Mutating a nanobody against a fungal CFEM protein

The starting design was a 115-residue nanobody set against a CFEM domain-containing protein from Hypocreomycetidae, possibly just one domain of it. All structures and effects on binding here came from prediction, and none was measured.

Target: MHLTAAIVAFCAIAVSAQDLGGLPECAKPCFIDNFPKSGCSNPNDYSCLCQSKNYIEAVTGCVVQKCQGTDLLDARQWAAEKCKAAGHPI

Starting nanobody: EVQLVESGGGLVQTGDSLRLSCAASGSISDALLVAWFRQAPGKQRELVARVLNDGIINYADFAKVRFTISRDTAKQTVYLQMSSLRPEDTAVYYCAVLKGIHFYWGQGTQVTVSS

Folding the sequences together gives this model.
């Protein structure tokens, strides 16, 4: 006798959250949406991300489109600081 | 590497016009962005106007009516035509070029608008 209740397990796909604290809001989609171009497996691996020319160029092009004024410069500075800390200054 | 040299700044009166020039030492034809920024004493550097590589031009709100950015790709030069100048336009004006992933900046040209 098999007591099977068909319970549909609702598994929310856990999206790996990229840590973007301090980044201007206009730039956040640029980092998130272009992650697939990075060739990296971990969205918080800045050693990998900062060596991905495709990712850096895609993010840069996106940020210039979506950000202006101080946000553009702040996003650039944020990325420069992350990559410097990861040992791969851009 | 691109070196940028701004010129055309100076002391002017409220209501005057000025044309700023930015000469590049190398090609800026492949730049993702060419732009003018300004920095007033005690303030953060802010965008004035920019031209993207697709030809789209954006202006800061304070500049939309009074300022015009242009470029001459044959001369590797970027211009900012400023009209109806006001004391609050007083700042150091910087030319900037985004080439690849690197910003290149000039040393700036001072614009001072007396009341």
């Amino acid at each position: 006798m098999h007591l099977t209740a068909a319970i549909v397990a609702f598994c929310a796909i856990a999206v790996s959250a990229q840590d973007l604290g301090g980044l201007p809001e206009c730039a956040k989609p640029c980092f998130i949406d272009n992650f697939p171009k990075s060739g990296c497996s971990n969205p918080n691996d800045y050693s990998c991300l900062c060596q991905s020319k495709n990712y850096i160029e895609a993010v840069t092009g996106c940020v210039v489109q979506k950000c202006q004024g101080t946000d553009l410069l702040d996003a650039r500075q944020w990325a420069a600081e992350k990559c410097k800390a990861a040992g791969h200054p851009i | 590497e691109v070196q940028l040299v701004e010129s055309g700044g100076g002391l002017v009166q409220t209501g005057d016009s000025l044309r700023l020039s930015c000469a590049a030492s190398g090609s800026i034809s492949d730049a993702l962005l060419v732009a003018w920024f300004r920095q007033a004493p005690g303030k953060q550097r802010e965008l004035v106007a920019r031209v993207l590589n697709d030809g789209i031009i954006n202006y800061a709100d304070f500049a939309k009516v009074r300022f015009t950015i242009s470029r001459d790709t044959a001369k590797q030069t970027v211009y900012l035509q400023m009209s109806s100048l006001r004391p609050e336009d007083t700042a150091v004006y910087y030319c900037a070029v985004l080439k690849g992933i690197h910003f290149y900046w000039g040393q700036g040209t001072q614009v001072t608008v007396s009341s």

With residues numbered sequentially along each chain, the nanobody sat on a mostly helical surface. Its L32 and L98 lay against the target's T60, and its L33 and L52 against V64. R50 in CDR2 hydrogen-bonded to the target backbone at V64 and C67. In CDR3, I101 met the target's I56, E57 and I90 and made a backbone hydrogen bond to R76, while F103 rested on L72 and R76. From the framework, F37, R45 and W105 gathered around the target's L73, and Q44 touched T70. Every mutation below was made in the nanobody and judged against the current lead, the best design up to that point.

The first candidate combined L32T, N58K and L98I. Both leucines had rested on the target's T60, and N58 had grazed Q68. Predicted affinity increased greatly, making this the current lead. K58 hydrogen-bonded to the target's Q65 backbone, while T32 and I98 made only light contact around V64. The nanobody's L47 also gained a backbone-to-backbone hydrogen bond with G69, and its L52 reached Q65. The added bonds may explain the gain, though no single mutation could be credited.

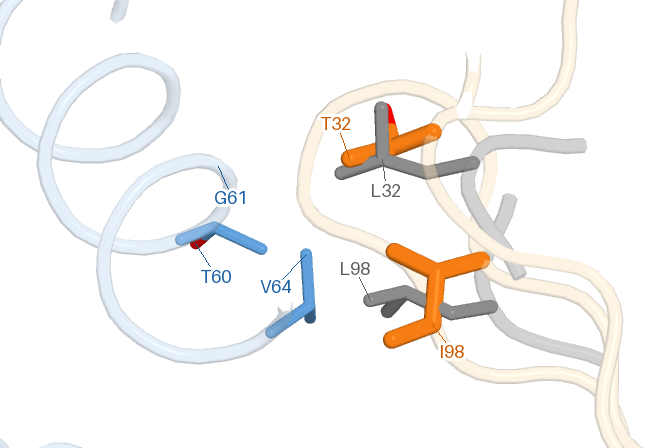
L32T and L98I beside the target's T60, G61 and V64, with old side chains gray, new ones orange and target residues blue. Throughout, dashed lines are the polar contacts of just the one model drawn; the description keeps to bonds found in a majority of the models.

I101D changed the CDR3 isoleucine that lay on the target's I56 and E57 and bonded through its backbone to R76. The predicted effect was strongly negative. The model could no longer place the nanobody with confidence. Aspartate would bring a negative charge near E57 and remove nonpolar cover from I56, both plausible costs.

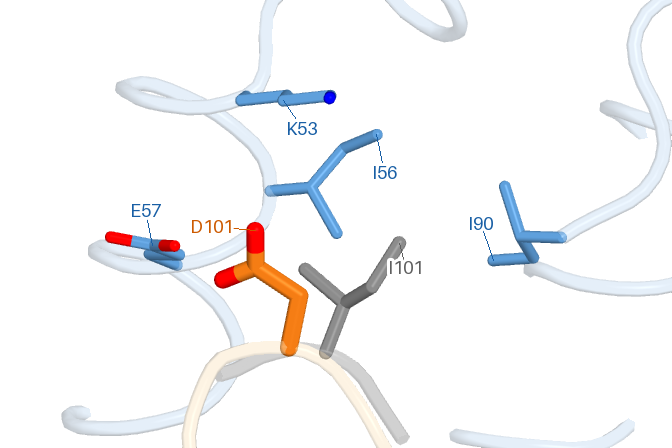
I101D laid onto the earlier design's pose, with the target's K53, I56, E57 and I90.

I101N put a neutral amide at the same spot against the target's I56 and E57. It came out far behind in the prediction, without a reliable pose. Since asparagine carries no charge, repulsion could not explain both results, and lost hydrophobic packing was the likelier common cause.

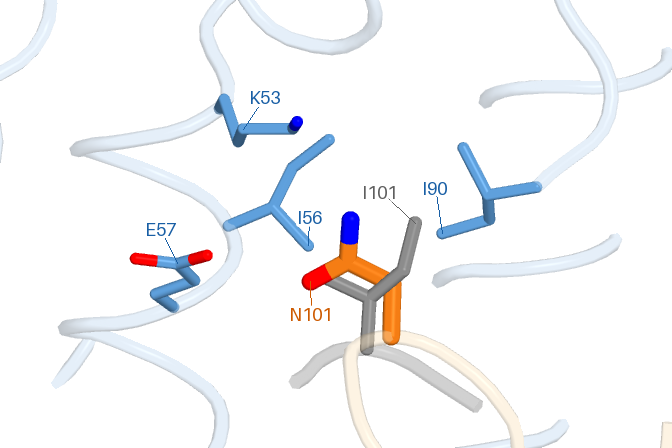
I101N near the target's K53, I56, E57 and I90.

Next door, G100L added a side chain to a CDR3 glycine that only brushed the target's E57 and T60. This was computed to be very unfavorable, and no dependable binding arrangement emerged. Leucine may have suited the polar surroundings poorly or altered the loop's shape, but the contacts did not settle it.

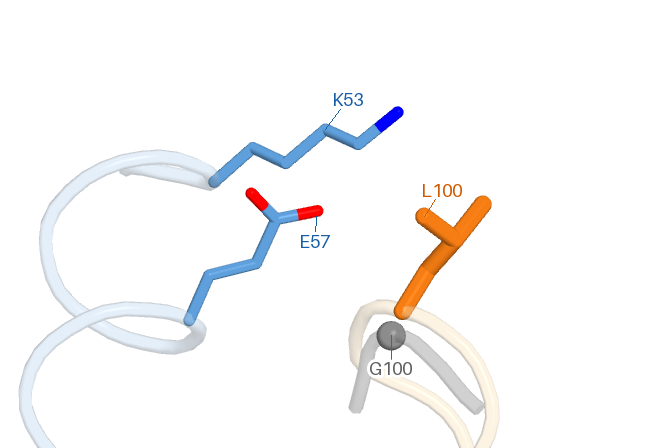
G100L beside the target's K53 and E57.

R50Y replaced the arginine that hydrogen-bonded to the target backbone at V64 and C67. The result was a large predicted loss, with the nanobody's position left uncertain. Arginine can donate hydrogen bonds to several backbone carbonyls at once, which tyrosine's lone hydroxyl probably could not match.

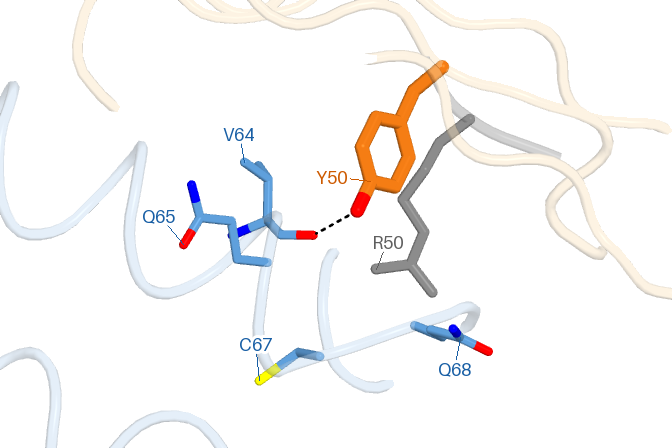
R50Y with the target's V64, Q65, C67 and Q68.

N53K altered a CDR2 residue that had no consistent contact with the target. Predicted affinity increased, and the candidate became the current lead. The lysine made no lasting contact either, so the interface offered no direct explanation.

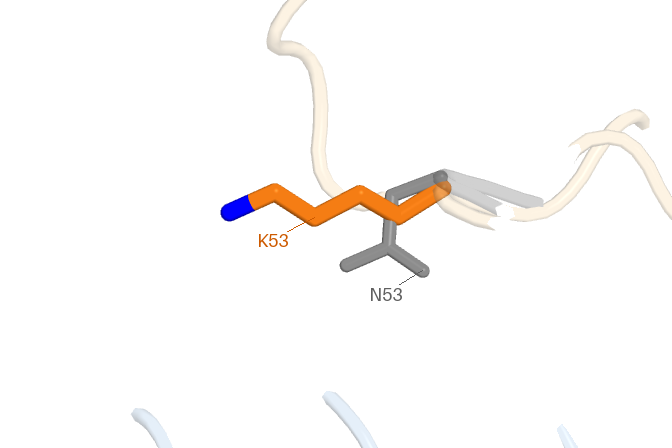
The nanobody's N53K, with no target residue close enough to draw.

R50L returned to the arginine, which in this lead bonded to the target's Q68 as well as the V64 and C67 backbone. The candidate fell far behind in the prediction and had no trustworthy pose. Leucine's side chain cannot form hydrogen bonds, so it presumably left those polar groups without a partner.

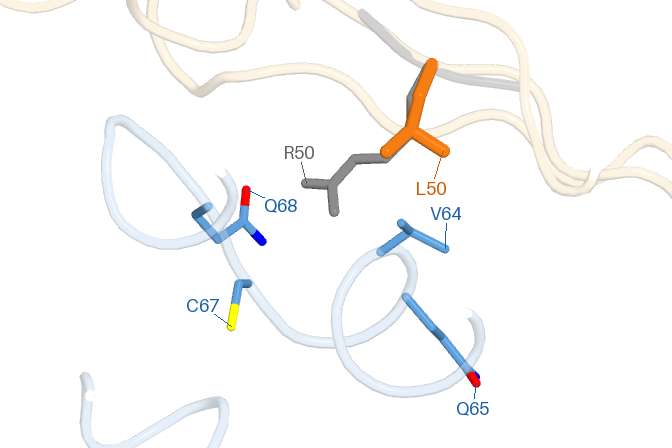
R50L overlaid on the earlier design's pose, near the target's V64, Q65, C67 and Q68.

L52I swapped the CDR2 leucine resting on the target's V64 and Q65 for its isomer. Predicted affinity was essentially unchanged, and the lead kept its leucine. Isoleucine touched the same residues, suggesting that either branching pattern could cover this patch.

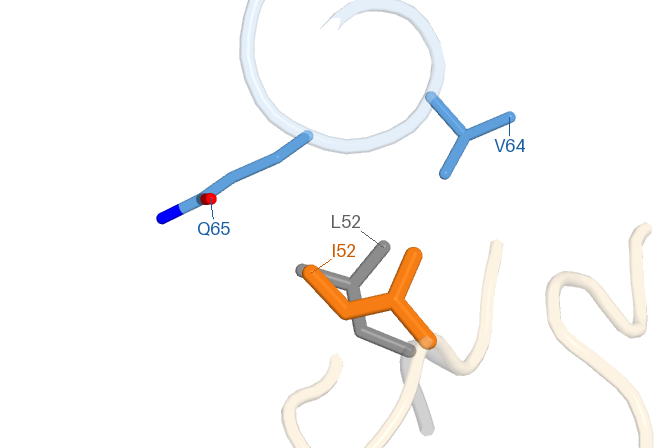
L52I against the target's V64 and Q65.

Another candidate brought together T32I, Y59H and F103R. T32 had skimmed the target's T60, G61 and V64, Y59 had grazed Q68, and F103 had lain on L72 and R76. The predicted effect was heavily negative, with no convincing pose. Trading an aromatic ring for a positive charge beside the target's R76 was one plausible cause, but the three changes could not be separated.

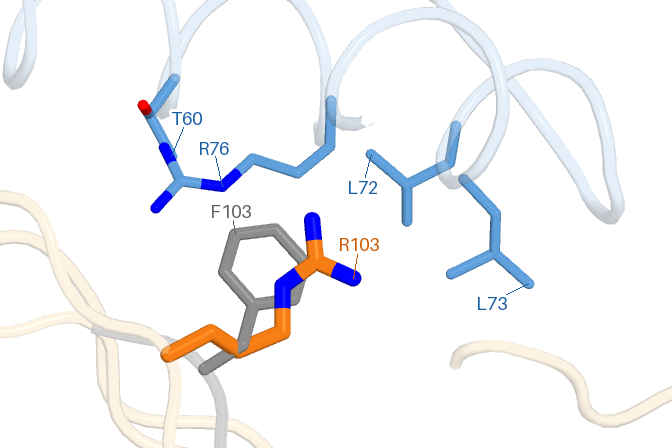
F103R among the target's T60, L72, L73 and R76.

L52N made the side chain facing the target's V64 and Q65 polar while keeping a similar size. Predicted affinity decreased sharply, and the complex could not be modelled reliably. Given that isoleucine had been tolerated, this position seemed to need a nonpolar surface against V64.

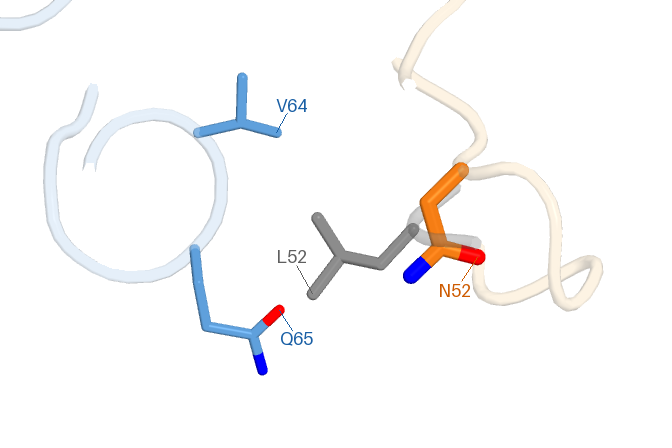
L52N beside the target's V64 and Q65.

R50I placed a branched hydrophobic residue where arginine bonded to the target's Q68 and the backbone of V64 and C67. It too was computed to be highly unfavorable, and the pose was unresolved. Tyrosine, leucine and isoleucine had all fared alike, pointing to a need for arginine's reach and hydrogen-bond donors.

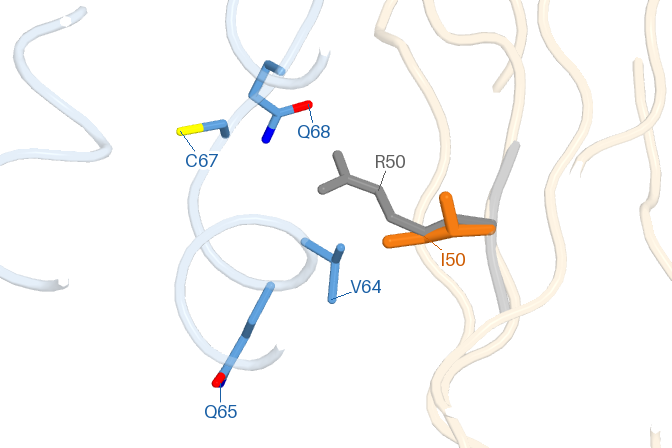
R50I superposed on the earlier design's pose, with the target's V64, Q65, C67 and Q68.

Y59K changed a CDR2 tyrosine that made only glancing contact with the target's Q68. A large predicted loss followed, along with an uncertain placement. So light a contact hardly explained it. The tyrosine may have supported the nanobody's own structure, which would also fit the earlier loss in the candidate containing Y59H.

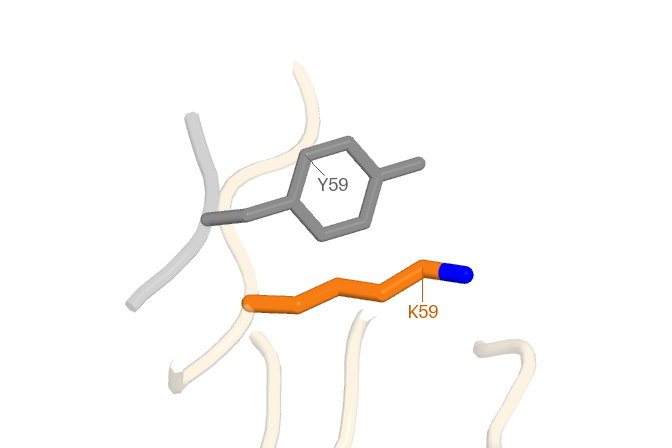
The nanobody's Y59K, with no target residue near enough to show.

I101Y put an aromatic ring in place of the isoleucine that met the target's I56 and E57 and made a backbone bond to R76. This candidate came out ahead in the prediction and became the current lead. Tyrosine kept I56 and E57 and also lay against T60 and I90, although the R76 bond was gone. Its broader surface probably supplied more of the packing that aspartate and asparagine had lacked.

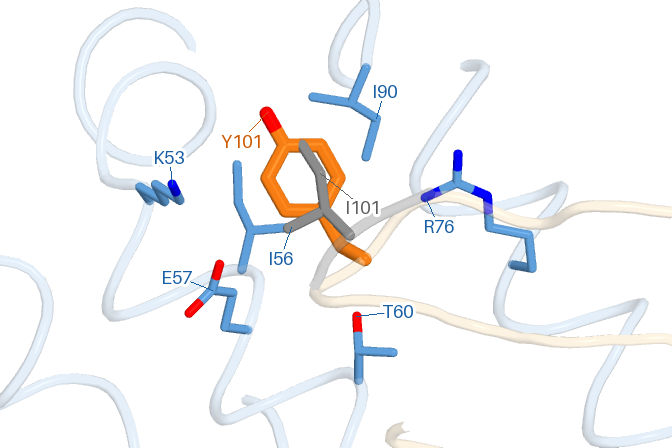
I101Y among the target's K53, I56, E57, T60, R76 and I90.

G100R gave a long, charged side chain to the glycine that brushed the target's E57 and T60. The predicted effect was about neutral, so the mutation was not kept. Arginine leaned on E57 and formed a salt bridge with it, but also came close to the target's positively charged K53. The nanobody's Y101 gained contact with that lysine and lost I90. These changes may have cancelled, and arginine's fit suggested that bulk alone had not been leucine's problem.

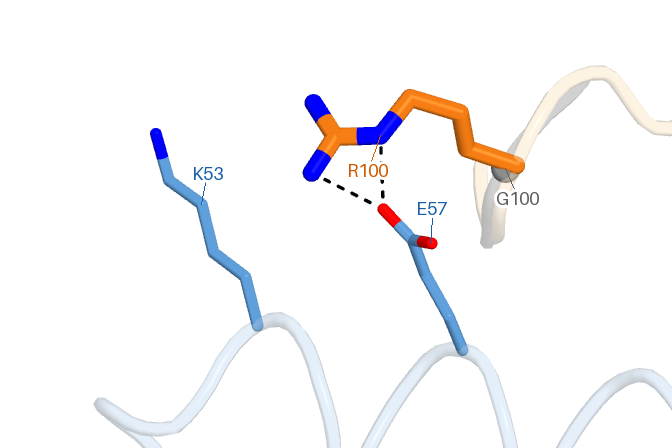
G100R near the target's K53 and E57.

Y101V shrank the tyrosine that spanned the target's I56, E57, T60 and I90. Predicted affinity decreased. Valine held on to I56 and E57 but no longer reached T60 or I90. A small hydrophobic residue could apparently preserve the pose while covering too little of the patch to match tyrosine.

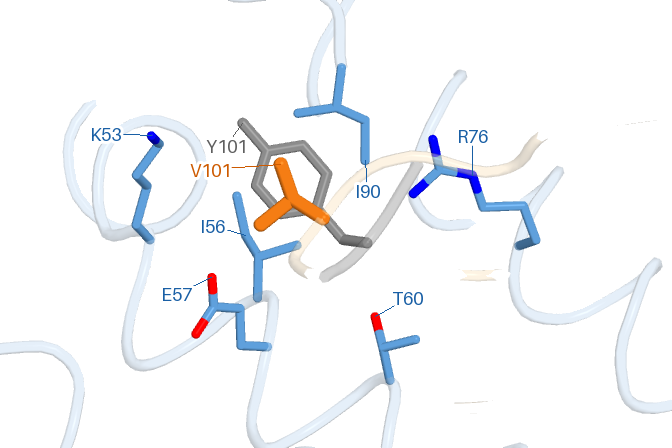
Y101V with the target's K53, I56, E57, T60, R76 and I90.

L52I was then tried in the lead carrying Y101, where the leucine still rested on the target's V64 and Q65. The prediction showed no real gain or loss, and leucine stayed. Isoleucine preserved both contacts, and the nanobody's I98 settled more closely on T60. The two isomers again looked interchangeable here.

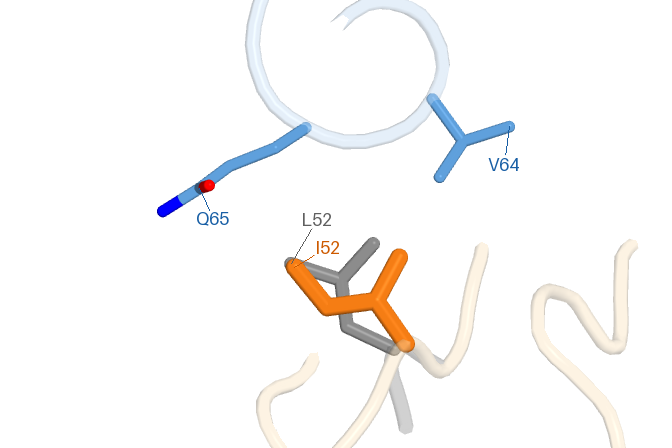
L52I next to the target's V64 and Q65.

T32S, G100S and Y101F were made together. T32 had lightly touched the target's G61 and V64, G100 had brushed E57 and T60, and Y101 had covered I56, E57, T60 and I90. The combination was computed to be strongly unfavorable. Both serines made only faint contacts. F101 shifted onto the target's F31, V59, T60, V63, R76 and A79, with backbone hydrogen bonds to T60 and R76, while the nanobody's Q44 lost a hydrogen bond to D74. The ring's new seat may have disturbed the wider interface, but the loss could not be pinned on any one mutation.

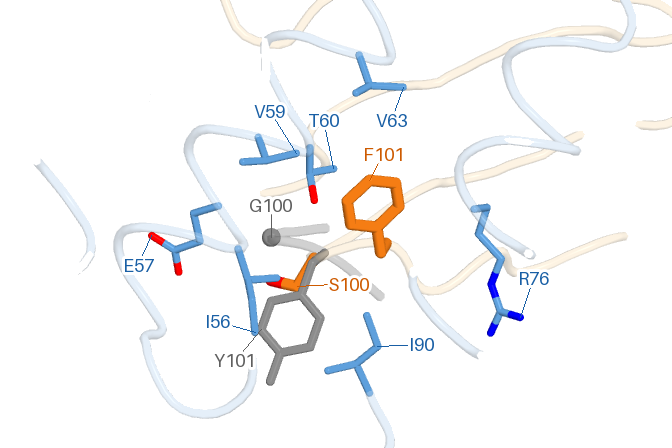
Y101F and G100S with the target's I56, E57, V59, T60, V63, R76 and I90.

The best design overall carried L32T, N53K, N58K, L98I and I101Y. It came out far ahead of the starting nanobody in the prediction, with a confidently modelled interface.

Final nanobody: EVQLVESGGGLVQTGDSLRLSCAASGSISDATLVAWFRQAPGKQRELVARVLKDGIIKYADFAKVRFTISRDTAKQTVYLQMSSLRPEDTAVYYCAVIKGYHFYWGQGTQVTVSS

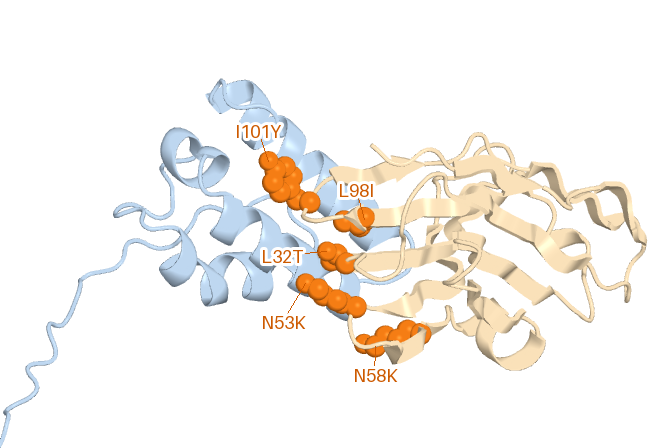
The whole final complex, with the target pale blue, the nanobody pale orange and side chains that differ from the start as orange spheres.

For this target, the predictions favored a large side chain with ample nonpolar surface at nanobody position 101, with tyrosine the best tried for covering the target's I56, E57, T60 and I90. They favored arginine at 50 to bond with the target backbone at V64 and C67, and leucine or isoleucine at 52 over V64 and Q65. The nanobody's K58 and L47 added hydrogen bonds to the Q65 and G69 backbone, though K58 was only tested in combination. Lysine at nanobody position 53 was favored for reasons the contacts did not reveal.

The rest of the modelled interface relied on the nanobody's L33 against V64, its F37, R45, F103 and W105 around L73, and its Q44 bonded to D74, none of which was varied alone. The predictions argued against small polar residues at 101, asparagine at 52, hydrophobic or aromatic replacements for R50, leucine at 100 and lysine at 59. A salt bridge from position 100 to the target's E57, with the target's K53 close by, brought no predicted gain.